A methionine on one of the target's helices lay at the heart of the site, its flexible, nonpolar side chain meeting the third helix of a 74-residue minibinder. The target was a type VI secretion-associated protein of the BMA_A0400 family from Acidiphilium, or possibly one domain of it.

Target sequence: MARVSGFYGKIPARGDFVGAGLPRAVVDAFDGWMRASLEASRNALGDDWQACWMEAPVWRFAAPVAGVPLGGVWLPSIDRVGRAFPLVLATDAACAGSAWLDAVEEIGIAAVTADVPPDTFAARLADLPPDPCEPAYGWWSAGGPHRGPGRIAVAGLPDPAGFAAFLRDEAGETVR

Starting binder: MTEEEKAAKVAELRKEAAEYFKKFRAKHKKGLEDLSDEEIAALSDEDLEMYQLVQVLHLAENFEAYRANRKVLE

Predicted structure:
């Protein structure tokens, strides 16, 4: 079986979902998780949600999804009319070392911000050499204005109820 | 196009978007971020194009900040 190398999500230049190269079960799991997580985080963050989404950091991950060990990146995105949905790019977890992750983040950022056609960034993704690694399952990010740098130690797709932590710091320990 | 020319073009686009957003808020009594799906679907082609530009520039600025954070931590 060929290595997994693909993407799924939305980009501003397109009215429909874009995707290629991920197994259907993976796409279905990600889609269901993200829809529930968007709803739950909107409820949790209320009026702050939109700013936290548009200013969310990129998240890197290594996690089994629908039984497939994946490594990749998650980027906040929107569709053509501004509705929130991420873009995810992923490969086999053992192939998603830091050099691959650095490169794929740039492919994803260009897809979201520079109207790179899906066939073009699919080709760029396919051309990336694997970077063999020992995956450490979890999610991590260099952070942004609302969610500082950190790690979420979940070896899978997190519970939707916990997704708000991707968008805003869990500073509840210090809140009165 | 040089990096300096790209930066100048982005700055000009941001200024254009800010002026458009100000006019939009004055005209419609709400910001672009407050529009319902139905209201967005009813935008003129010009308003929708500018709406998309504002949103994409916001994401682009965010990703620049993310890159800076990544560089510091590496």
């Amino acid at each position: 079986m060929a290595r997994v190398s693909g993407f799924y999500g939305k980009i501003p230049a397109r009215g429909d979902f874009v995707g290629a190269g991920l197994p259907r079960a993976v796409v279905d799991a990600f889609d269901g998780w993200m829809r529930a997580s968007l709803e739950a985080s909107r409820n949790a963050l209320g009026d702050d949600w939109q700013a936290c989404w548009m200013e969310a950091p990129v998240w890197r991950f290594a996690a089994p999804v629908a039984g497939v060990p994946l490594g990749g990146v998650w980027l906040p995105s929107i569709d053509r009319v501004g509705r929130a949905f991420p873009l995810v790019l992923a490969t086999d977890a053992a192939c998603a070392g830091s050099a691959w992750l650095d490169a794929v983040e740039e492919i994803g950022i260009a897809a979201v911000t520079a109207d790179v056609p899906p066939d073009t960034f699919a080709a760029r993704l396919a051309d990336l050499p694997p970077d063999p690694c020992e995956p450490a399952y979890g999610w991590w990010s260099a952070g942004g204005p609302h969610r500082g740098p950190g790690r979420i130690a979940v070896a899978g797709l997190p519970d939707p109820a916990g997704f708000a932590a991707f968008l805003r710091d869990e500073a509840g320990e210090t809140v009165r | 196009m040089t990096e300096e020319e790209k930066a100048a073009k982005v700055a000009e686009l941001r200024k254009e978007a800010a002026e458009y957003f100000k006019k939009f808020r004055a005209k419609h009594k709400k910001g672009l971020e407050d529009l319902s799906d139905e209201e967005i679907a009813a935008l003129s082609d010009e308003d929708l194009e500018m709406y998309q530009l504002v949103q994409v520039l916001h994401l682009a600025e965010n990703f620049e900040a993310y890159r800076a954070n990544r560089k510091v931590l590496e």

All structures and outcomes were computed, and none was checked by experiment. Each step made substitutions in the reference, the best binder so far, and only an improvement replaced it.

## Step 1

In p.Leu59Val + p.Tyr66Ala + p.Arg70Tyr, the original leucine had touched target Met54 and Ile78. The tyrosine had rested against target Pro57, Val58 and Ala142 and hydrogen-bonded to Glu105, while the arginine had paired with Glu105 and Glu106. All told, the variant was predicted to bind far more weakly. It could not be placed reliably, though losing both polar links to target Glu105 plausibly contributed.

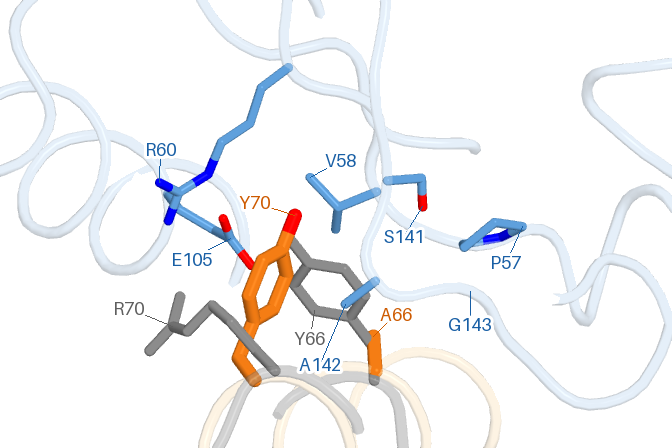
Binder p.Arg70Tyr + p.Tyr66Ala, with old side chains gray, new ones orange, and target residues including Pro57, Glu105 and Ala142 blue. Dashes in these pictures mark polar contacts in a single prediction; the discussion ignores those that don't recur across predictions.

## Step 2

The set p.Tyr66Leu + p.Arg67Gly + p.Asn69His replaced the same tyrosine, an arginine paired with target Glu106, and an asparagine bonded to the target's Gly143 backbone. In the model, the variant seemed to bind far less strongly than the reference. Leucine reached only target Pro57, glycine made no lasting contact, and histidine bonded to the Ala142 backbone. Binder Arg70 and Leu73 also lost packing, suggesting that the helix end had loosened.

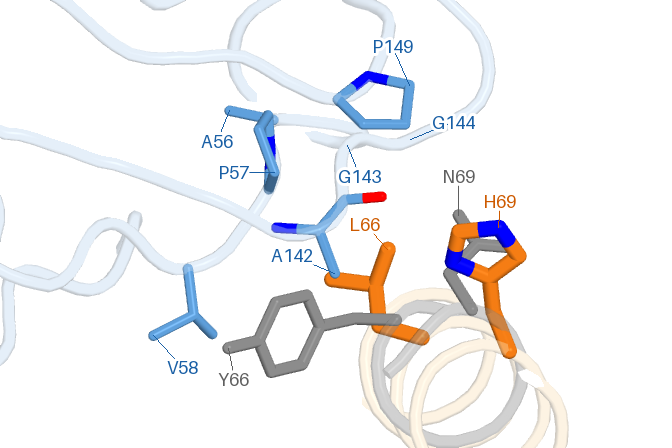
Binder p.Tyr66Leu + p.Asn69His with target Pro57, Ala142 and Gly143.

## Step 3

Before p.Tyr51Phe + p.Leu59Met, the tyrosine had grazed target Val81 and Gly82, and the leucine had met Met54 and Ile78. For this pair, predicted binding stayed about where it was. Phenylalanine remained peripheral, while methionine additionally reached target Ser77 and Val112. Binder His58 lost its packing against target Met54, perhaps offsetting that gain.

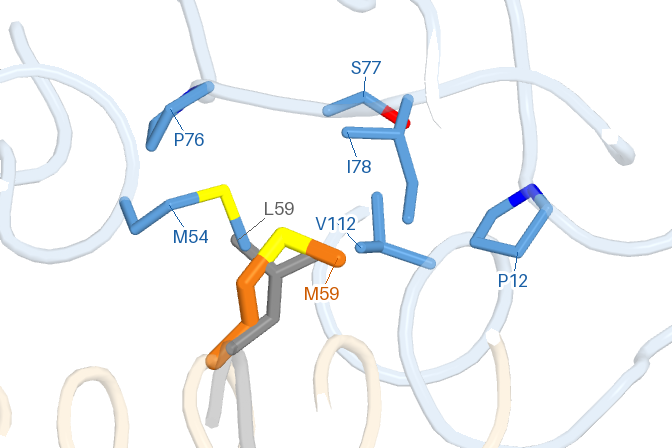
Binder p.Leu59Met with target Met54, Ser77, Ile78 and Val112.

## Step 4

The substitutions p.Gln52Trp + p.Asn62Leu + p.Asn69Tyr removed amides that had hydrogen-bonded to the target backbone at Arg80, Ala56 and Gly143, respectively. Overall, the variant was expected to bind far more weakly. No dependable binding arrangement emerged. Trading backbone bonds for bulkier, less polar groups may have spoiled the fit, but no single substitution could be blamed.

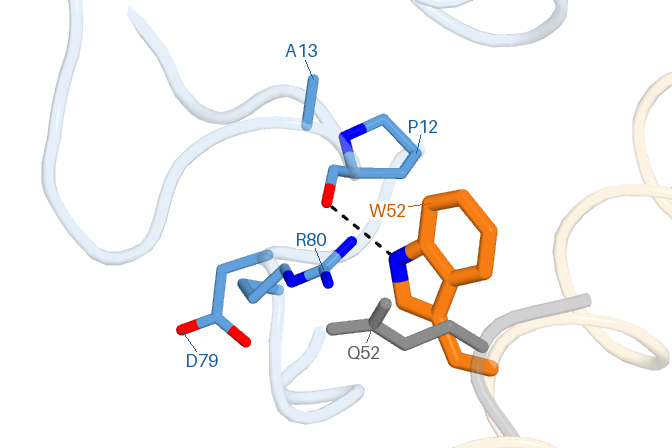
Binder p.Gln52Trp with target Pro12 and Arg80.

## Step 5

In p.Gln52Met + p.Tyr66Pro, the glutamine had contacted target Arg80, and the tyrosine had spanned Pro57, Val58, Glu105 and Ala142. The modelled variant appeared to bind less strongly than the reference. Methionine packed broadly, including against target Pro12, Ile78 and Val81, but proline only brushed Gly143. Binder Asn69 and Leu73 lost contacts too, consistent with proline both removing the aromatic ring and disturbing the helix.

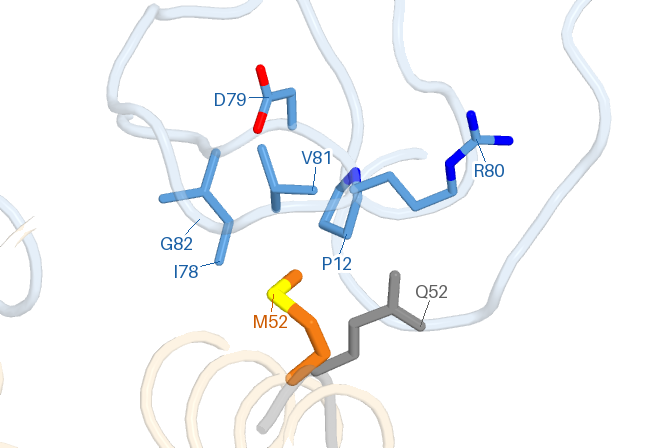
Binder p.Gln52Met with target Pro12, Ile78, Arg80 and Val81.

## Step 6

Before p.Glu33Leu + p.Tyr51Arg + p.Asn69Gln, the loop glutamate had lacked a stable partner, the tyrosine had skimmed target Val81 and Gly82, and the asparagine had met Ala142 and Gly143. With these substitutions, predicted binding got better, and the variant became the reference. Leucine remained unengaged, while arginine and glutamine hydrogen-bonded to the target backbone at Val81 and Ala142, respectively. The arginine's added bond may have helped, although its effect was not isolated.

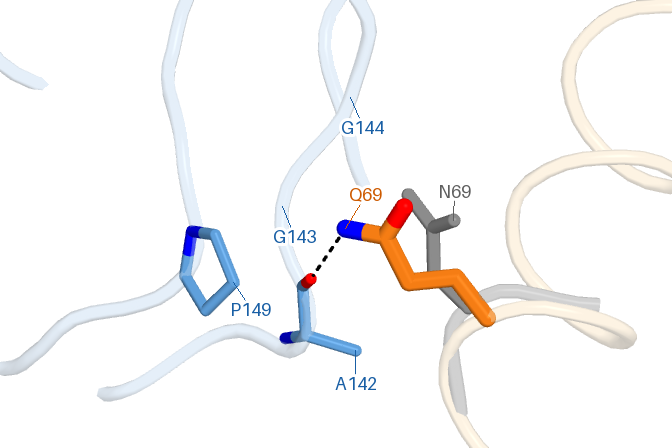
Binder p.Asn69Gln with target Ala142, Gly143 and Gly144.

## Step 7

The set p.Leu59Val + p.Arg70Tyr + p.Leu73Phe replaced the leucine beside target Met54, the arginine paired with Glu105, and a leucine lying against Ala142 and Pro149. All told, computed binding was far weaker. The variant's position on the target was uncertain. Its first two substitutions had also appeared in step 1, casting suspicion on valine's poor helix propensity, the lost positive charge, or both.

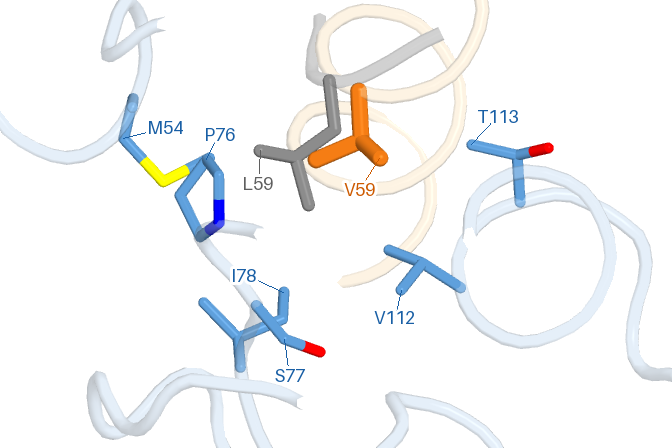
Binder p.Leu59Val, overlaid on the reference pose, with target Met54, Ile78 and Val112.

## Step 8

Of the residues replaced in p.Ala18Leu + p.Gln52Lys + p.Leu57Glu, only the glutamine had made steady contact, bonding to the target backbone at Pro12 and Arg80. The variant seemed, by prediction, to bind far more strongly than the reference, and replaced it. Lysine lay against target Pro12 and Arg80 without those bonds, glutamate found no partner, and leucine met Pro145. In the binder's first helix, Val10 also gained target Pro149, and Arg14 bonded to the target backbone at Gly144 and Pro145. Closer engagement of this helix probably explained the gain, since a loop rich in glycine and proline offers both accessible backbone and nonpolar rings.

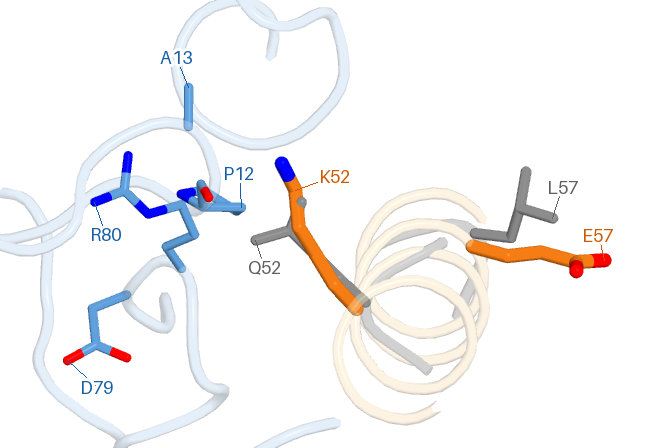
Binder p.Gln52Lys + p.Leu57Glu with target Pro12 and Arg80.

## Step 9

In p.Ala17Leu + p.Asp34Thr + p.Leu59Ser, the alanine had touched target Pro145, the aspartate had paired with Arg42, and the leucine had contacted Met54, Ser77, Ile78 and Val112. Here, modelled binding stayed roughly unchanged. The new leucine kept target Pro145, but threonine lost the salt bridge and serine made only glancing contacts. The contacts did not explain why these losses were tolerated.

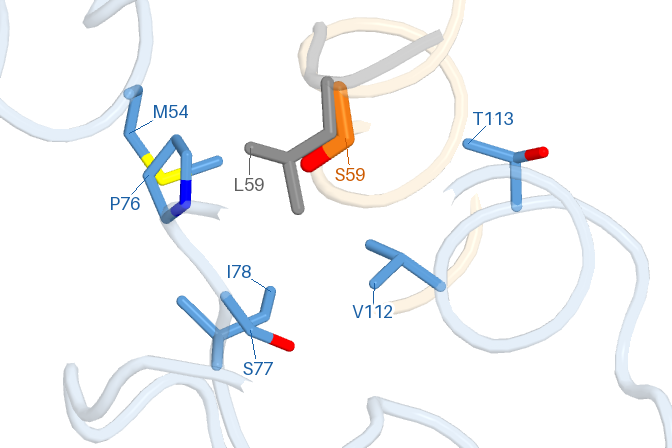
Binder p.Leu59Ser with target Met54, Val112 and Thr113.

## Step 10

Before p.Lys52Asn + p.Leu59Phe + p.Gln69Ser, the lysine had met target Pro12 and Arg80, the leucine the Met54 patch, and the glutamine Ala142 and Gly144. On balance, the variant was predicted to bind about as well. Asparagine restored backbone bonds to target Pro12 and Arg80, and phenylalanine added Pro76. Binder positions 69 and 14 lost bonds to target Ala142 and Gly144, respectively, so gains and losses may have cancelled.

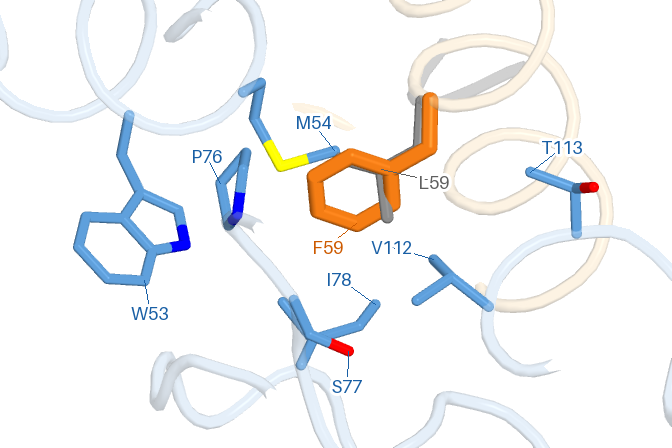
Binder p.Leu59Phe with target Met54, Pro76 and Ile78.

## Step 11

The pair p.Gly31Tyr + p.Leu48Val replaced a glycine without lasting target contact and a leucine resting on target Val81. The computed variant appeared to bind more strongly than the reference and was carried forward. Tyrosine made no steady contact, valine only skimmed target Arg80 and Val81, and binder Arg51 lost its backbone bond. These contacts left the improvement unexplained.

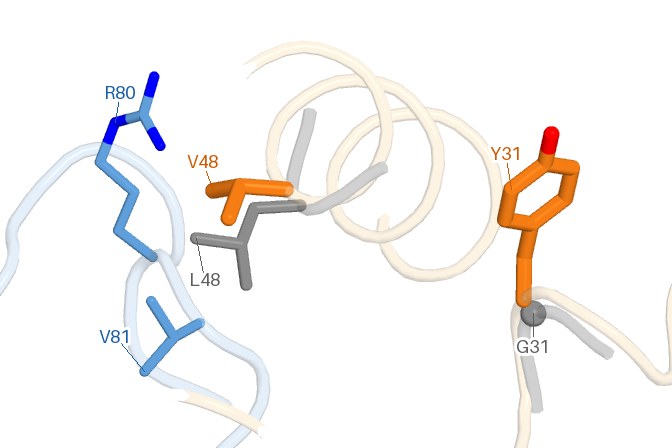
Binder p.Leu48Val + p.Gly31Tyr with target Arg80 and Val81.

## Step 12

In p.Ile40Glu + p.His58Phe + p.Asn62Leu, the isoleucine had touched target Val81, the histidine had hydrogen-bonded to Glu55, and the asparagine to the backbone of Met54 and Ala56. For this combination, predicted binding got worse. Glutamate gained a salt bridge to target Arg83, while phenylalanine and leucine still packed against Glu55. Neither nonpolar side chain could supply the former hydrogen bonds, a loss that probably outweighed the new bridge.

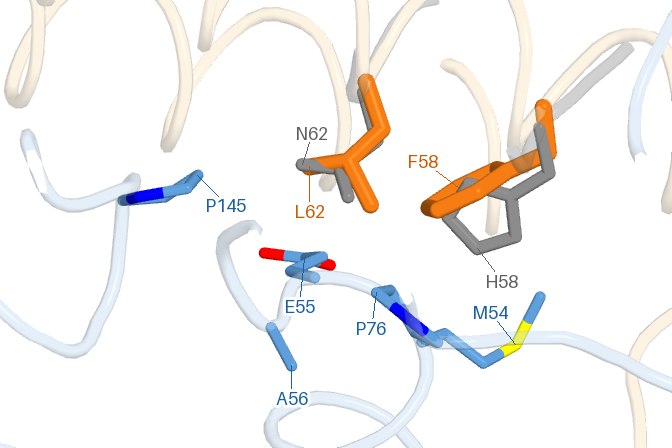
Binder p.Asn62Leu + p.His58Phe with target Met54, Glu55 and Ala56.

## Step 13

Before p.Asp37Gln + p.Glu49Phe + p.Lys52Val, the aspartate had paired with target Arg83, the glutamate had grazed Arg80, and the lysine had touched Pro12 near the similarly charged Arg80. All told, expected binding was little different. Glutamine lost the salt bridge, phenylalanine had no stable partner, and valine met target Val81. Relief of charge repulsion and added packing elsewhere may have compensated.

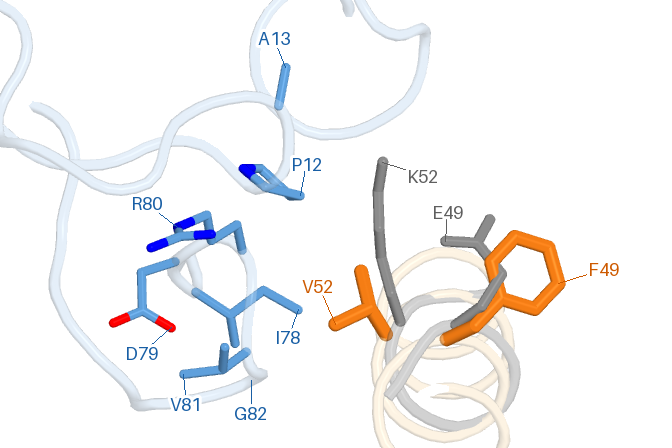
Binder p.Lys52Val + p.Glu49Phe with target Pro12, Arg80 and Val81.

## Step 14

The set p.Phe21Trp + p.Leu32Ile + p.Tyr66Lys replaced a phenylalanine against target Glu55 and Pro145, a leucine brushing Gln50, and the tyrosine bonded to Glu105. The modelled variant seemed to bind less strongly than the reference. Tryptophan kept only target Glu55, and isoleucine met Val81 and Gly82. Lysine retained target Pro57 and bonded to the Glu55 and Ala56 backbone instead of pairing with Glu105. Losing the tyrosine's broad packing was a likely cost, though contacts also shifted elsewhere.

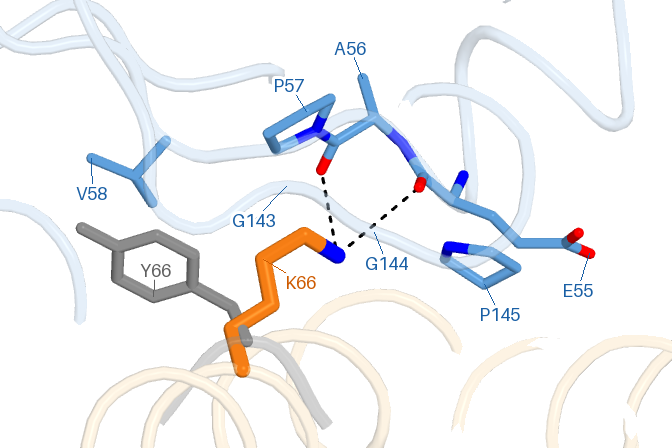
Binder p.Tyr66Lys with target Glu55, Ala56 and Pro57.

## Step 15

In p.Glu49Ala + p.Phe63Ile + p.Arg67Met, the glutamate had skimmed target Arg80 and the arginine had paired with Glu106. The phenylalanine had nestled among target Val58, Leu75, Pro76, Ile109, Val112 and Thr113. As for predicted binding, it stayed about level. Isoleucine retained only target Ile109, methionine made faint contacts, and alanine had no steady partner. Binder Arg51 regained its bond to target Val81, but this hardly explained the tolerance.

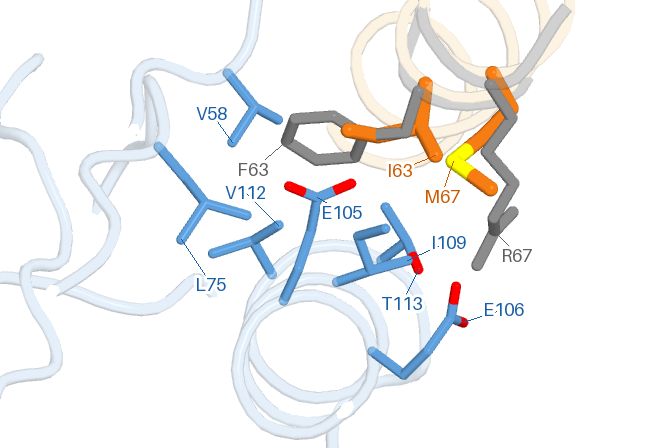
Binder p.Phe63Ile + p.Arg67Met with target Val58, Glu106 and Ile109.

## Step 16

Before p.Leu18Tyr + p.Ile40Phe, the leucine had covered target Pro145 and His146, and the isoleucine Val81. Taken together, the substitutions left computed binding much the same. Tyrosine kept target His146 and phenylalanine kept Val81, although binder Arg14, Phe21 and Asp34 lost interactions. Both sites apparently had room for a ring without benefiting from it.

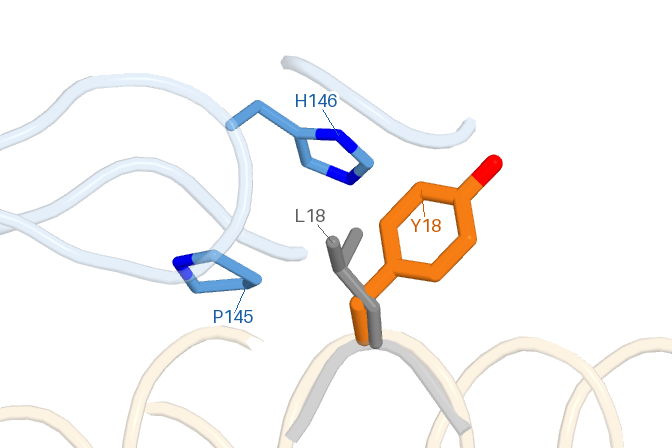
Binder p.Leu18Tyr with target Pro145 and His146.

## The final design

The best design arose in step 11 and was predicted to bind far more strongly than the start, with a confidently modelled interface. It carried p.Ala18Leu + p.Gly31Tyr + p.Glu33Leu + p.Leu48Val + p.Tyr51Arg + p.Gln52Lys + p.Leu57Glu + p.Asn69Gln.

Final binder: MTEEEKAAKVAELRKEALEYFKKFRAKHKKYLLDLSDEEIAALSDEDVEMRKLVQVEHLAENFEAYRAQRKVLE

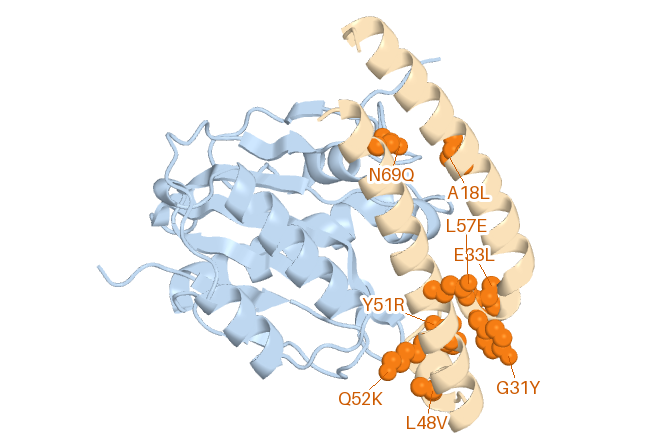
The whole final complex, with the target pale blue, the binder pale orange, and side chains differing from the start as orange spheres.

Because substitutions always came in groups, preferences at single positions remained inferences. On the binder's third helix, the predictions favored residues combining packing with polar bonds: Tyr66 and Arg70 at target Glu105, His58 at target Glu55, and Asn62 against the nearby backbone. They also favored a first helix engaged with the target loop around Pro145, through a nonpolar residue such as Leu18 and backbone bonds from Arg14.

Binder Leu59 and Phe63 covered the nonpolar centre but were more forgiving. Position 59 tolerated methionine, phenylalanine and serine, position 63 isoleucine, and nearby position 52 lysine, asparagine or valine. The predictions disfavored every combination that replaced binder Tyr66, put leucine at position 62, or joined p.Leu59Val + p.Arg70Tyr.